# Shaping an antibody interface against a bacterial methyltransferase

The target, a bacterial methyltransferase sequence: MSNDTATATTTQSTWVASGPAGAVGSIHRTGDGFAIRVGREADYHGAYPTLDVAKRAMHAALGPGADRPEFTEH

The starting binder, an antibody Fv: VH: EVQLVESGGGLVQPGGSLRLSCAASGLTISSYWMSWVRQAPGKGLEWVSVFLKGGNTYNADSVKGRFTISRDNSKNTLYLQMNSLRAEDTAVYYCAREIPIKGMDVWGQGTTVTVSS VL: DIQMTQSPSSLSASVGDRVTITCRASQSIDEYLNWYQQKPGKAPKLLIYAASFLQSGVPSRFSGSGSGTDFTLTISSLQPEDFAIYYCQEENYDKVRFTFGPGTKVDIK

Predicted starting complex, target first:
């Protein structure tokens, strides 16, 4: 079955945050804006008004001294 | 309705101790950053301490070594243990939910601490 | 440490006036600046976050602007319920620093 490649989403609703040792969280577009998930959290949090603000919120939530993550759209 | 209710304030002598409580309803405090902010009579707001979602805690320099923030998730309650109290610690103490980048969007009503002989 | 200043320290204005309050940081804080309103005997209330975004439930007559070191809160048409002290606050999550400005008192004539 070749349909696995045909099922790739084009919603652009997820951004993965990557740190030096791999993924540190993700951002999802929601109906109310953008929500973040940090580390091993089960749930997404927040209704940030823009992706840029959500990226800044992700970095802040990693704690003091954390490098700014790189974000990759999926 | 989201609500934070502080208690435990009172009159205490210099050098004394007091523990403040902040009971939360309508929110799970372990899901958020939780802060204490104080306001001396006739003065502005001063951040005191924060309990980060991940469990780390931080204090303002003015209270380091004297105050300890803590959290009891089973009671959904934040605490501030205040030791070696000084006259300048006299204030209304608020607890607040902090959302990274979005500031302190939920506040309690405050509890009053008076440090006087 | 960072110093936050506000100007003016107090003002009196009439209902319907446009009111502008400024906040200055001693070093750049990018857009990490919040505005709070506090009425007598009450807890502070968040108005504006990230310099310019209106908190849910806050009337649209409130707006914020600025970046770096200079920030402004504007009330486009002052209402009687806007009697309060207004505080700016910087947030620095790296240093774990949340410094409030000294406040600006708004009285109605």
């Amino acid at each position: 079955m070749s349909n696995d490649t045909a099922t790739a989403t084009t919603t652009q609703s997820t951004w993965v945050a990557s740190g030096p040792a791999g993924a540190v969280g993700s951002i999802h577009r929601t109906g109310d804006g953008f929500a973040i998930r940090v580390g091993r959290e089960a749930d997404y949090h927040g209704a940030y008004p823009t992706l840029d603000v959500a990226k800044r919120a992700m970095h802040a939530a990693l704690g003091p001294g954390a490098d700014r993550p790189e974000f990759t759209e999926h | 309705e989201v609500q934070l209710v502080e208690s435990g304030g009172g009159l205490v002598q210099p050098g004394g101790s007091l523990r403040l409580s902040c009971a939360a309803s309508g929110l799970t405090i372990s899901s958020y950053w939780m802060s204490w902010v104080r306001q001396a009579p006739g003065k502005g707001l001063e951040w005191v301490s924060v309990f980060l979602k991940g469990g780390n805690t931080y204090n303002a320099d003015s209270v380091k070594g004297r105050f300890t923030i803590s959290r009891d998730n089973s009671k959904n309650t934040l605490y501030l243990q205040m030791n070696s109290l000084r006259a300048e610690d006299t204030a209304v103490y608020y607890c607040a939910r902090e959302i990274p980048i979005k500031g302190m969007d939920v506040w309690g009503q405050g509890t009053t601490v008076t440090v006087s002989s | 440490d960072i110093q936050m200043t506000q100007s003016p320290s107090s003002l009196s204005a009439s209902v319907g006036d446009r009111v502008t309050i400024t906040c200055r940081a001693s070093q750049s804080i990018d857009e990490y600046l919040n505005w709070y309103q506090q009425k007598p005997g009450k807890a502070p209330k968040l108005l504006i976050y990230a310099a310019s975004f209106l908190q849910s439930g806050v009337p649209s007559r409130f707006s914020g602007s600025g970046s770096g070191t200079d920030f402004t809160l504007t009330i486009s048409s002052l209402q009687p319920e806007d009697f309060a002290i207004y505080y700016c606050q910087e947030e620095n999550y790296d240093k774990v620093r949340f410094t409030f400005g000294p406040g600006t008192k708004v009285d109605i004539k």

The site combined a helical stretch of the target, including Val53, Arg56 and Ala60, with loop residues Glu41, His45 to Thr50, Pro64 and Gly65. Numbering runs sequentially along each chain, without an antibody scheme. Nothing was measured in a laboratory: every structure and every verdict came from computer prediction.

## Round 1

With heavy-chain Leu52→Ala / light-chain Phe53→Val, predicted affinity fell below that of the starting design. Leu52, in CDR-H2, had only grazed target Pro64, and alanine lost that touch. Phe53, in CDR-L2, had covered target Pro49, Thr50 and Val53, whereas valine met Ala47 and Pro49. Losing the broad ring may have mattered, but the whole binder also shifted, obscuring the cause.

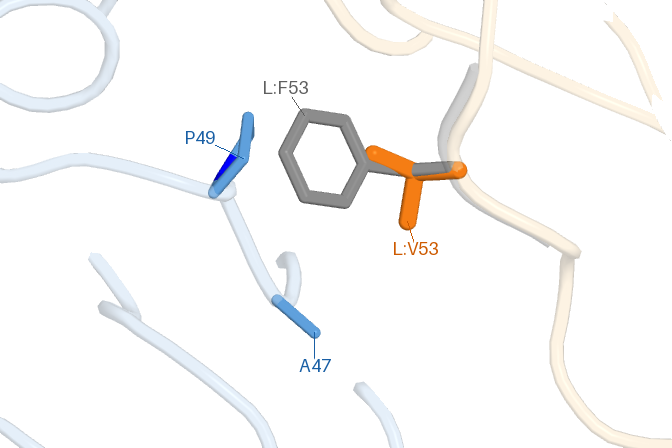
Light-chain Phe53→Val near target Ala47 and Pro49, with the old binder overlaid on the new pose: old side chain gray, new orange, target blue. Only one of the repeated predictions is pictured each time, with dashes for its possible hydrogen bonds; only those that persist from model to model count as bonds in the text.

## Round 2

Light-chain Tyr32→Phe / Tyr49→Thr sent predicted affinity sharply down. In CDR-L1, phenylalanine still lay against target Arg56. But threonine lost the hold that framework Tyr49 had on target Pro49, and light-chain Phe53 slipped off Thr50 and Val53. Aromatic rings nest well against proline, making position 49 the likelier culprit.

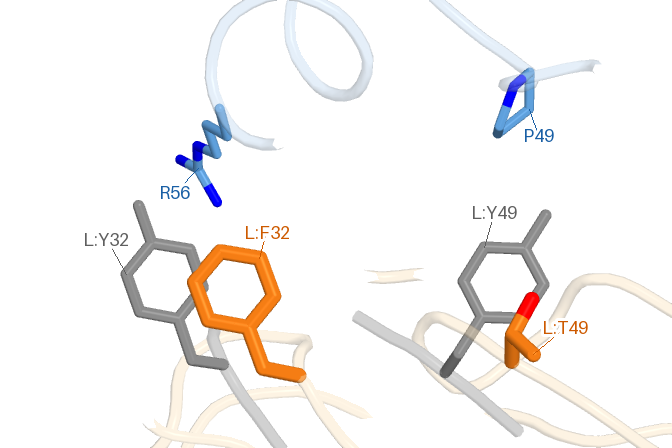
Light-chain Tyr32→Phe / Tyr49→Thr with target Pro49 and Arg56.

## Round 3

Heavy-chain Lys53→Leu / Tyr58→Leu, both in CDR-H2, lowered predicted affinity. Lysine had formed a salt bridge with target Glu41 and a hydrogen bond to His45; leucine could do neither and rested against Val38. Leu58 lost tyrosine's contact with target Pro64. Either loss could have been responsible.

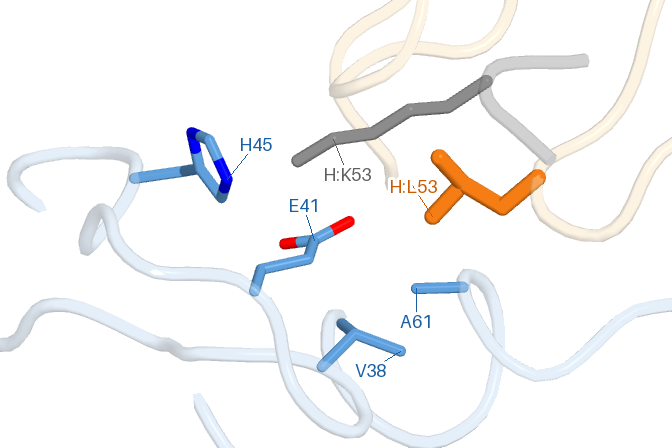
Heavy-chain Lys53→Leu among target Val38, Glu41, His45 and Ala61.

## Round 4

After heavy-chain Ser31→Gly / Trp33→Ser, in CDR-H1, predicted affinity held steady. Serine's faint touch on target His45 disappeared, as did tryptophan's packing against Ala60 and Ala61. Meanwhile, heavy-chain Pro100 and Ile101 picked up target Ala57 and Ala60, perhaps compensating. The starting design remained the best design so far.

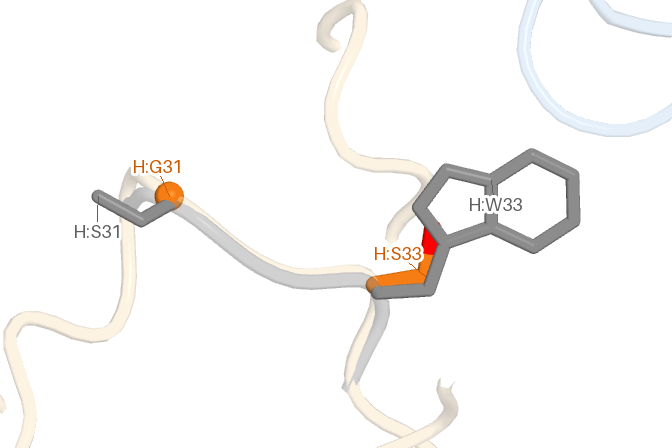
Heavy-chain Ser31→Gly / Trp33→Ser, with the old binder overlaid on the new pose and no target residue near enough to draw.

## Round 5

Heavy-chain Ile99→Glu raised predicted affinity and was carried forward. This CDR-H3 position traded packing against target Tyr48 for a hydrogen bond to the Gly46 backbone, while heavy-chain Pro100 gained contact with Ala57. A carboxylate can accept a bond from an exposed backbone amide, which may explain why it suited this loop.

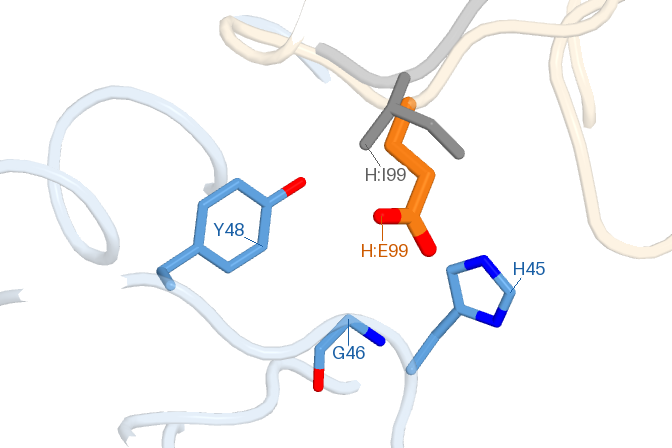
Heavy-chain Ile99→Glu beside target His45, Gly46 and Tyr48.

## Round 6

With heavy-chain Ile101→Val / light-chain Tyr93→Phe, predicted affinity rose, and both changes were kept. Valine, in CDR-H3, still met target Arg56 and Ala57, and phenylalanine, in CDR-L3, still met Ala60. Slightly smaller nonpolar groups might fit the helix more comfortably, but the unchanged contacts did not explain the gain or assign it to either change.

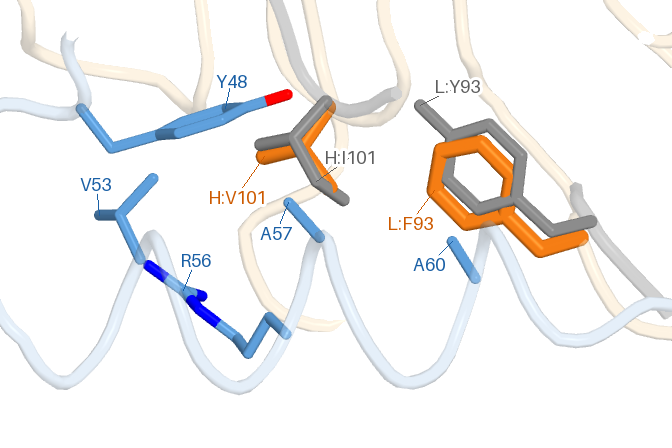
Heavy-chain Ile101→Val / light-chain Tyr93→Phe around target Arg56, Ala57 and Ala60.

## Round 7

Heavy-chain Lys53→Arg / light-chain Asp94→Gln left predicted affinity about level, and neither was adopted. Arginine preserved the salt bridge to target Glu41 and added packing and a hydrogen bond with His45. In CDR-L3, aspartate by now only skimmed target Pro64 and Gly65, while glutamine bonded to the Gly65 backbone. The extra contacts brought no net benefit.

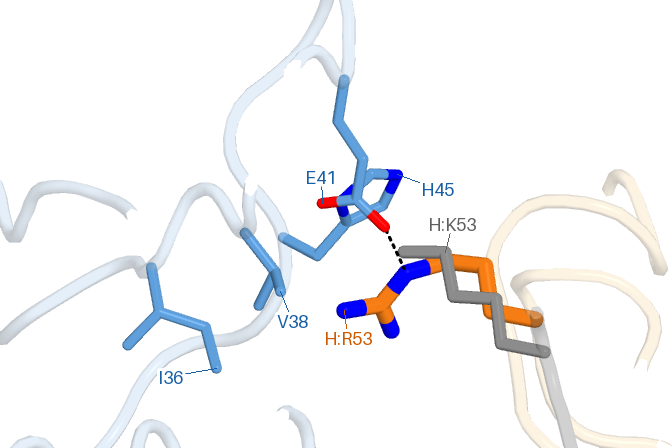
Heavy-chain Lys53→Arg near target Glu41 and His45.

## Round 8

Light-chain Tyr49→Thr, on its own, made predicted affinity fall steeply. Contact with target Pro49 vanished again, and heavy-chain Val101 came away from Arg56. This isolated the change from round 2 and showed that it sufficed for a large loss, probably because threonine was too short to replace the ring.

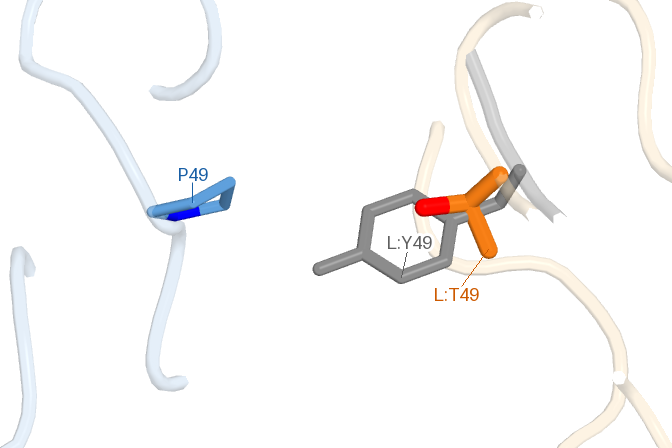
Light-chain Tyr49→Thr opposite target Pro49.

## Round 9

For heavy-chain Tyr58→Phe / Lys102→Ser, predicted affinity fell. Phenylalanine maintained the contact with target Pro64. In CDR-H3, lysine had lain along target Tyr48 and hydrogen-bonded to the Ala47 backbone, whereas serine merely brushed Tyr48. The lost reach seemed the likelier cause, though it was not tested separately.

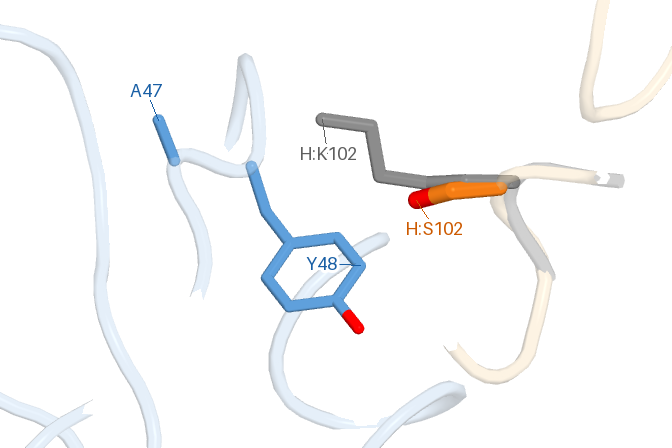
Heavy-chain Lys102→Ser beside target Ala47 and Tyr48.

## Round 10

Heavy-chain Lys53→Gln / light-chain Asp94→Tyr produced a large fall in predicted affinity. Glutamine replaced the salt bridge to target Glu41 with a hydrogen bond, giving up the attraction between opposite charges. Tyrosine pressed against target Gly65, which aspartate had hardly reached, but the added contact did not rescue the pair.

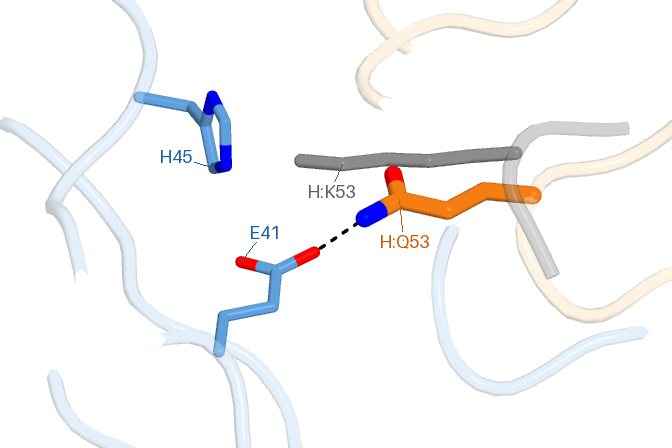
Heavy-chain Lys53→Gln with target Glu41 and His45.

## Round 11

With heavy-chain Tyr58→Asn / light-chain Phe53→Leu, predicted affinity dropped a long way. Asparagine lost target Pro64, and leucine kept target Val53 but gave up Pro49 and Thr50. Both changes removed a ring from a proline, a plausible cost whose shares could not be separated.

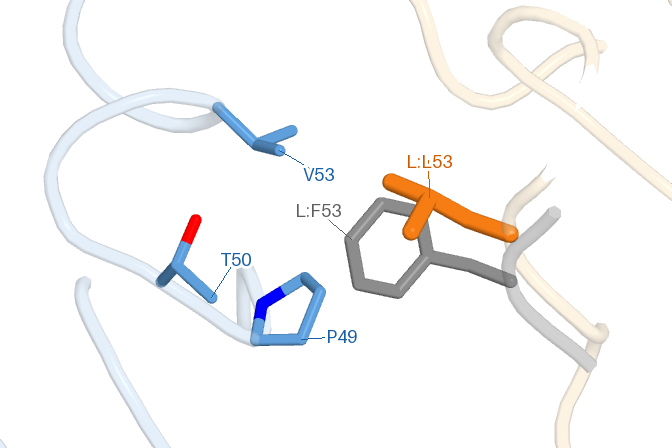
Light-chain Phe53→Leu near target Pro49, Thr50 and Val53.

## Round 12

Heavy-chain Lys53→Gln / light-chain Asp94→Val brought predicted affinity down. Glutamine hydrogen-bonded to target Glu41 and lay against it, again without a salt bridge. Valine, like aspartate, scarcely reached target Pro64. The fall was smaller than in round 10, suggesting that bulky Tyr94 had carried a cost of its own.

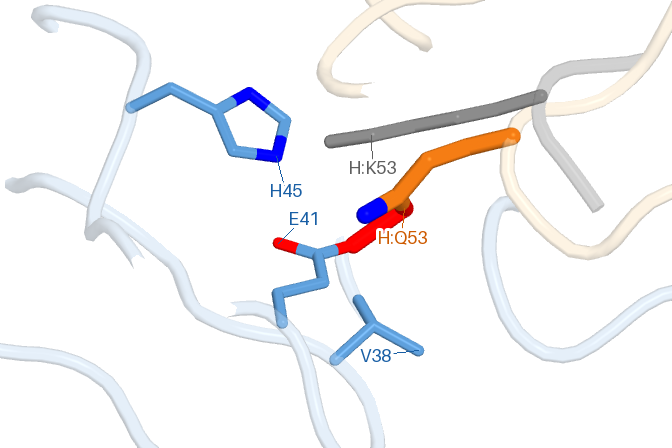
Heavy-chain Lys53→Gln among target Val38, Glu41 and His45.

## Round 13

Heavy-chain Lys53→Arg / light-chain Ser52→Lys lifted predicted affinity, and the pair became part of the best design so far. Arginine kept the bridge to target Glu41 and lay against both Glu41 and His45. Light-chain position 52, in CDR-L2, made no lasting target contact before or after. Target Arg56 switched its salt bridge from light-chain Glu31 to Asp30 and gained a hydrogen bond with Tyr32. Since arginine had brought no gain alongside Gln94 in round 7, it could not simply take the credit.

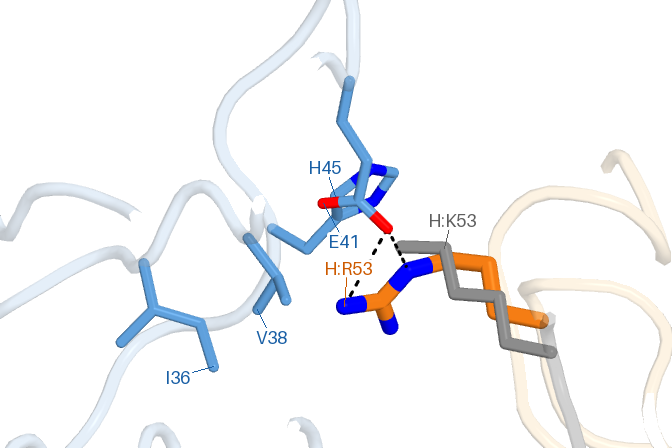
Heavy-chain Lys53→Arg beside target Ile36, Val38, Glu41 and His45.

## Round 14

Under light-chain Phe53→Tyr / Asp94→Gln, predicted affinity declined. Tyrosine covered the same target Pro49, Thr50 and Val53, while glutamine moved from aspartate's place near Pro64 and Gly65 to bond with the His59 backbone. Light-chain Tyr32 lost its hydrogen bond to Arg56, but the contacts offered no clear explanation.

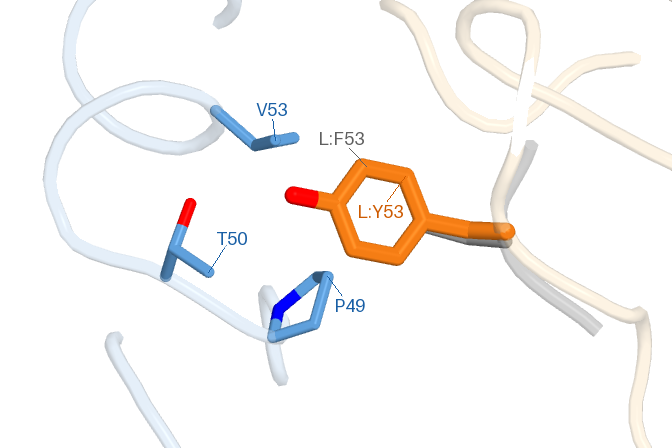
Light-chain Phe53→Tyr over target Pro49, Thr50 and Val53.

## Round 15

Heavy-chain Lys102→Arg made little difference to predicted affinity, so lysine stayed. Arginine reproduced the bond to the target Ala47 backbone and the packing along Tyr48, suggesting that either long, basic side chain could serve. The Tyr32 bond to target Arg56 disappeared here too, so its loss alone probably did not explain round 14.

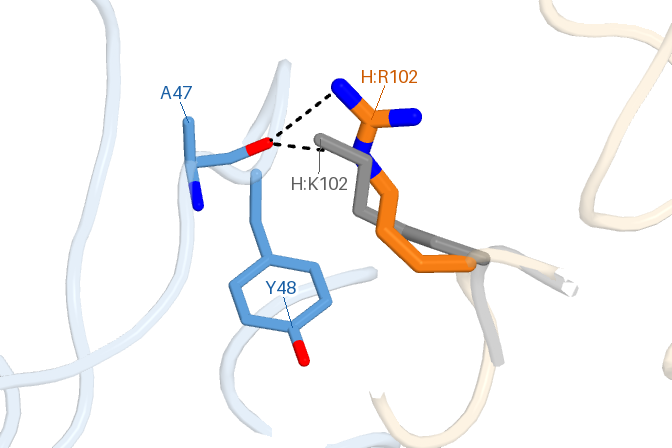
Heavy-chain Lys102→Arg with target Ala47 and Tyr48.

## Round 16

With heavy-chain Arg53→Tyr / light-chain Phe93→Leu, predicted affinity went down. Tyrosine contacted target His45 and Ala61 but gave up Glu41. Leucine retained target Ala60 and added Arg56. The missing salt bridge was a plausible cause, consistent with the other uncharged replacements at heavy-chain position 53.

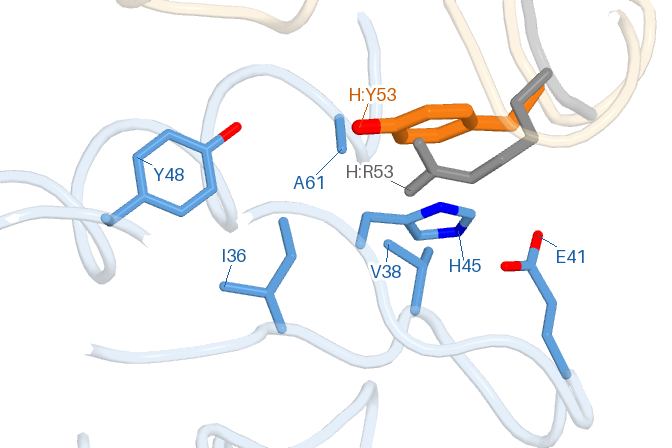
Heavy-chain Arg53→Tyr among target Glu41, His45, Tyr48 and Ala61.

## Round 17

Heavy-chain Trp33→Tyr / light-chain Tyr32→Asp reduced predicted affinity. Tyr33 only grazed target Ala60 and Ala61, where tryptophan had rested against Ala61. Asp32 formed a salt bridge with target Arg56 in place of tyrosine's packing and hydrogen bond. Because removing Trp33 had been tolerated in round 4, the lost ring beside Arg56 was the more likely, though unproven, cause.

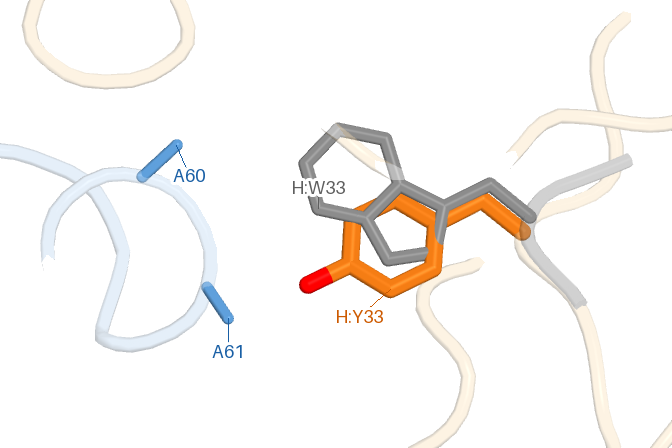
Heavy-chain Trp33→Tyr near target Ala60 and Ala61.

## What the target wants

The overall best design came from round 13. It carried heavy-chain Lys53→Arg / Ile99→Glu / Ile101→Val and light-chain Ser52→Lys / Tyr93→Phe. Its predicted affinity was far above the start, and its interface was modelled with confidence.

The final sequence: VH: EVQLVESGGGLVQPGGSLRLSCAASGLTISSYWMSWVRQAPGKGLEWVSVFLRGGNTYNADSVKGRFTISRDNSKNTLYLQMNSLRAEDTAVYYCAREEPVKGMDVWGQGTTVTVSS VL: DIQMTQSPSSLSASVGDRVTITCRASQSIDEYLNWYQQKPGKAPKLLIYAAKFLQSGVPSRFSGSGSGTDFTLTISSLQPEDFAIYYCQEENFDKVRFTFGPGTKVDIK

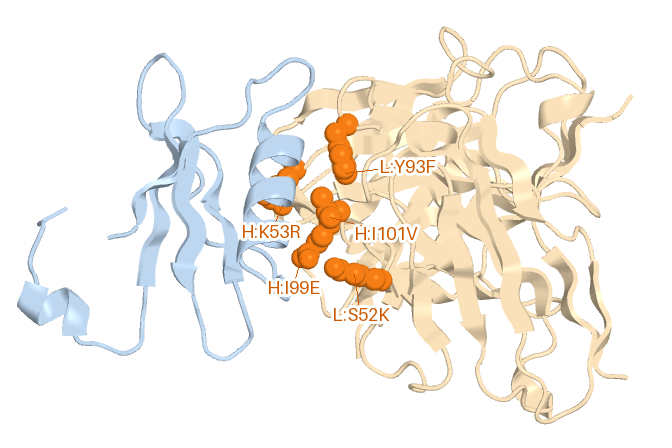
The whole final complex, with the target pale blue, the binder pale orange and side chains that differ from the start as orange spheres.

The predictions favored aromatic rings against the target's prolines, most clearly light-chain Tyr49 at Pro49. Paired changes also pointed to light-chain Phe53 across Pro49, Thr50 and Val53, and a ring at heavy-chain 58 against Pro64.

Along the target's loops, they favored a positive charge at heavy-chain 53 for Glu41, and lysine or arginine at heavy-chain 102 for Ala47 and Tyr48. Glutamate was preferred to isoleucine at heavy-chain 99, although its Gly66-side neighbour, the bond to Gly46, was not a steady feature of the final model. On the helix, they favored nonpolar heavy-chain Val101 and light-chain Phe93, with light-chain Tyr32 and Asp30 engaging target Arg56.

The predictions argued against shrinking the rings that faced proline, neutralizing heavy-chain 53 or shortening heavy-chain 102. They also gave no reason to chase extra contacts at light-chain 94, where no replacement was part of an improvement.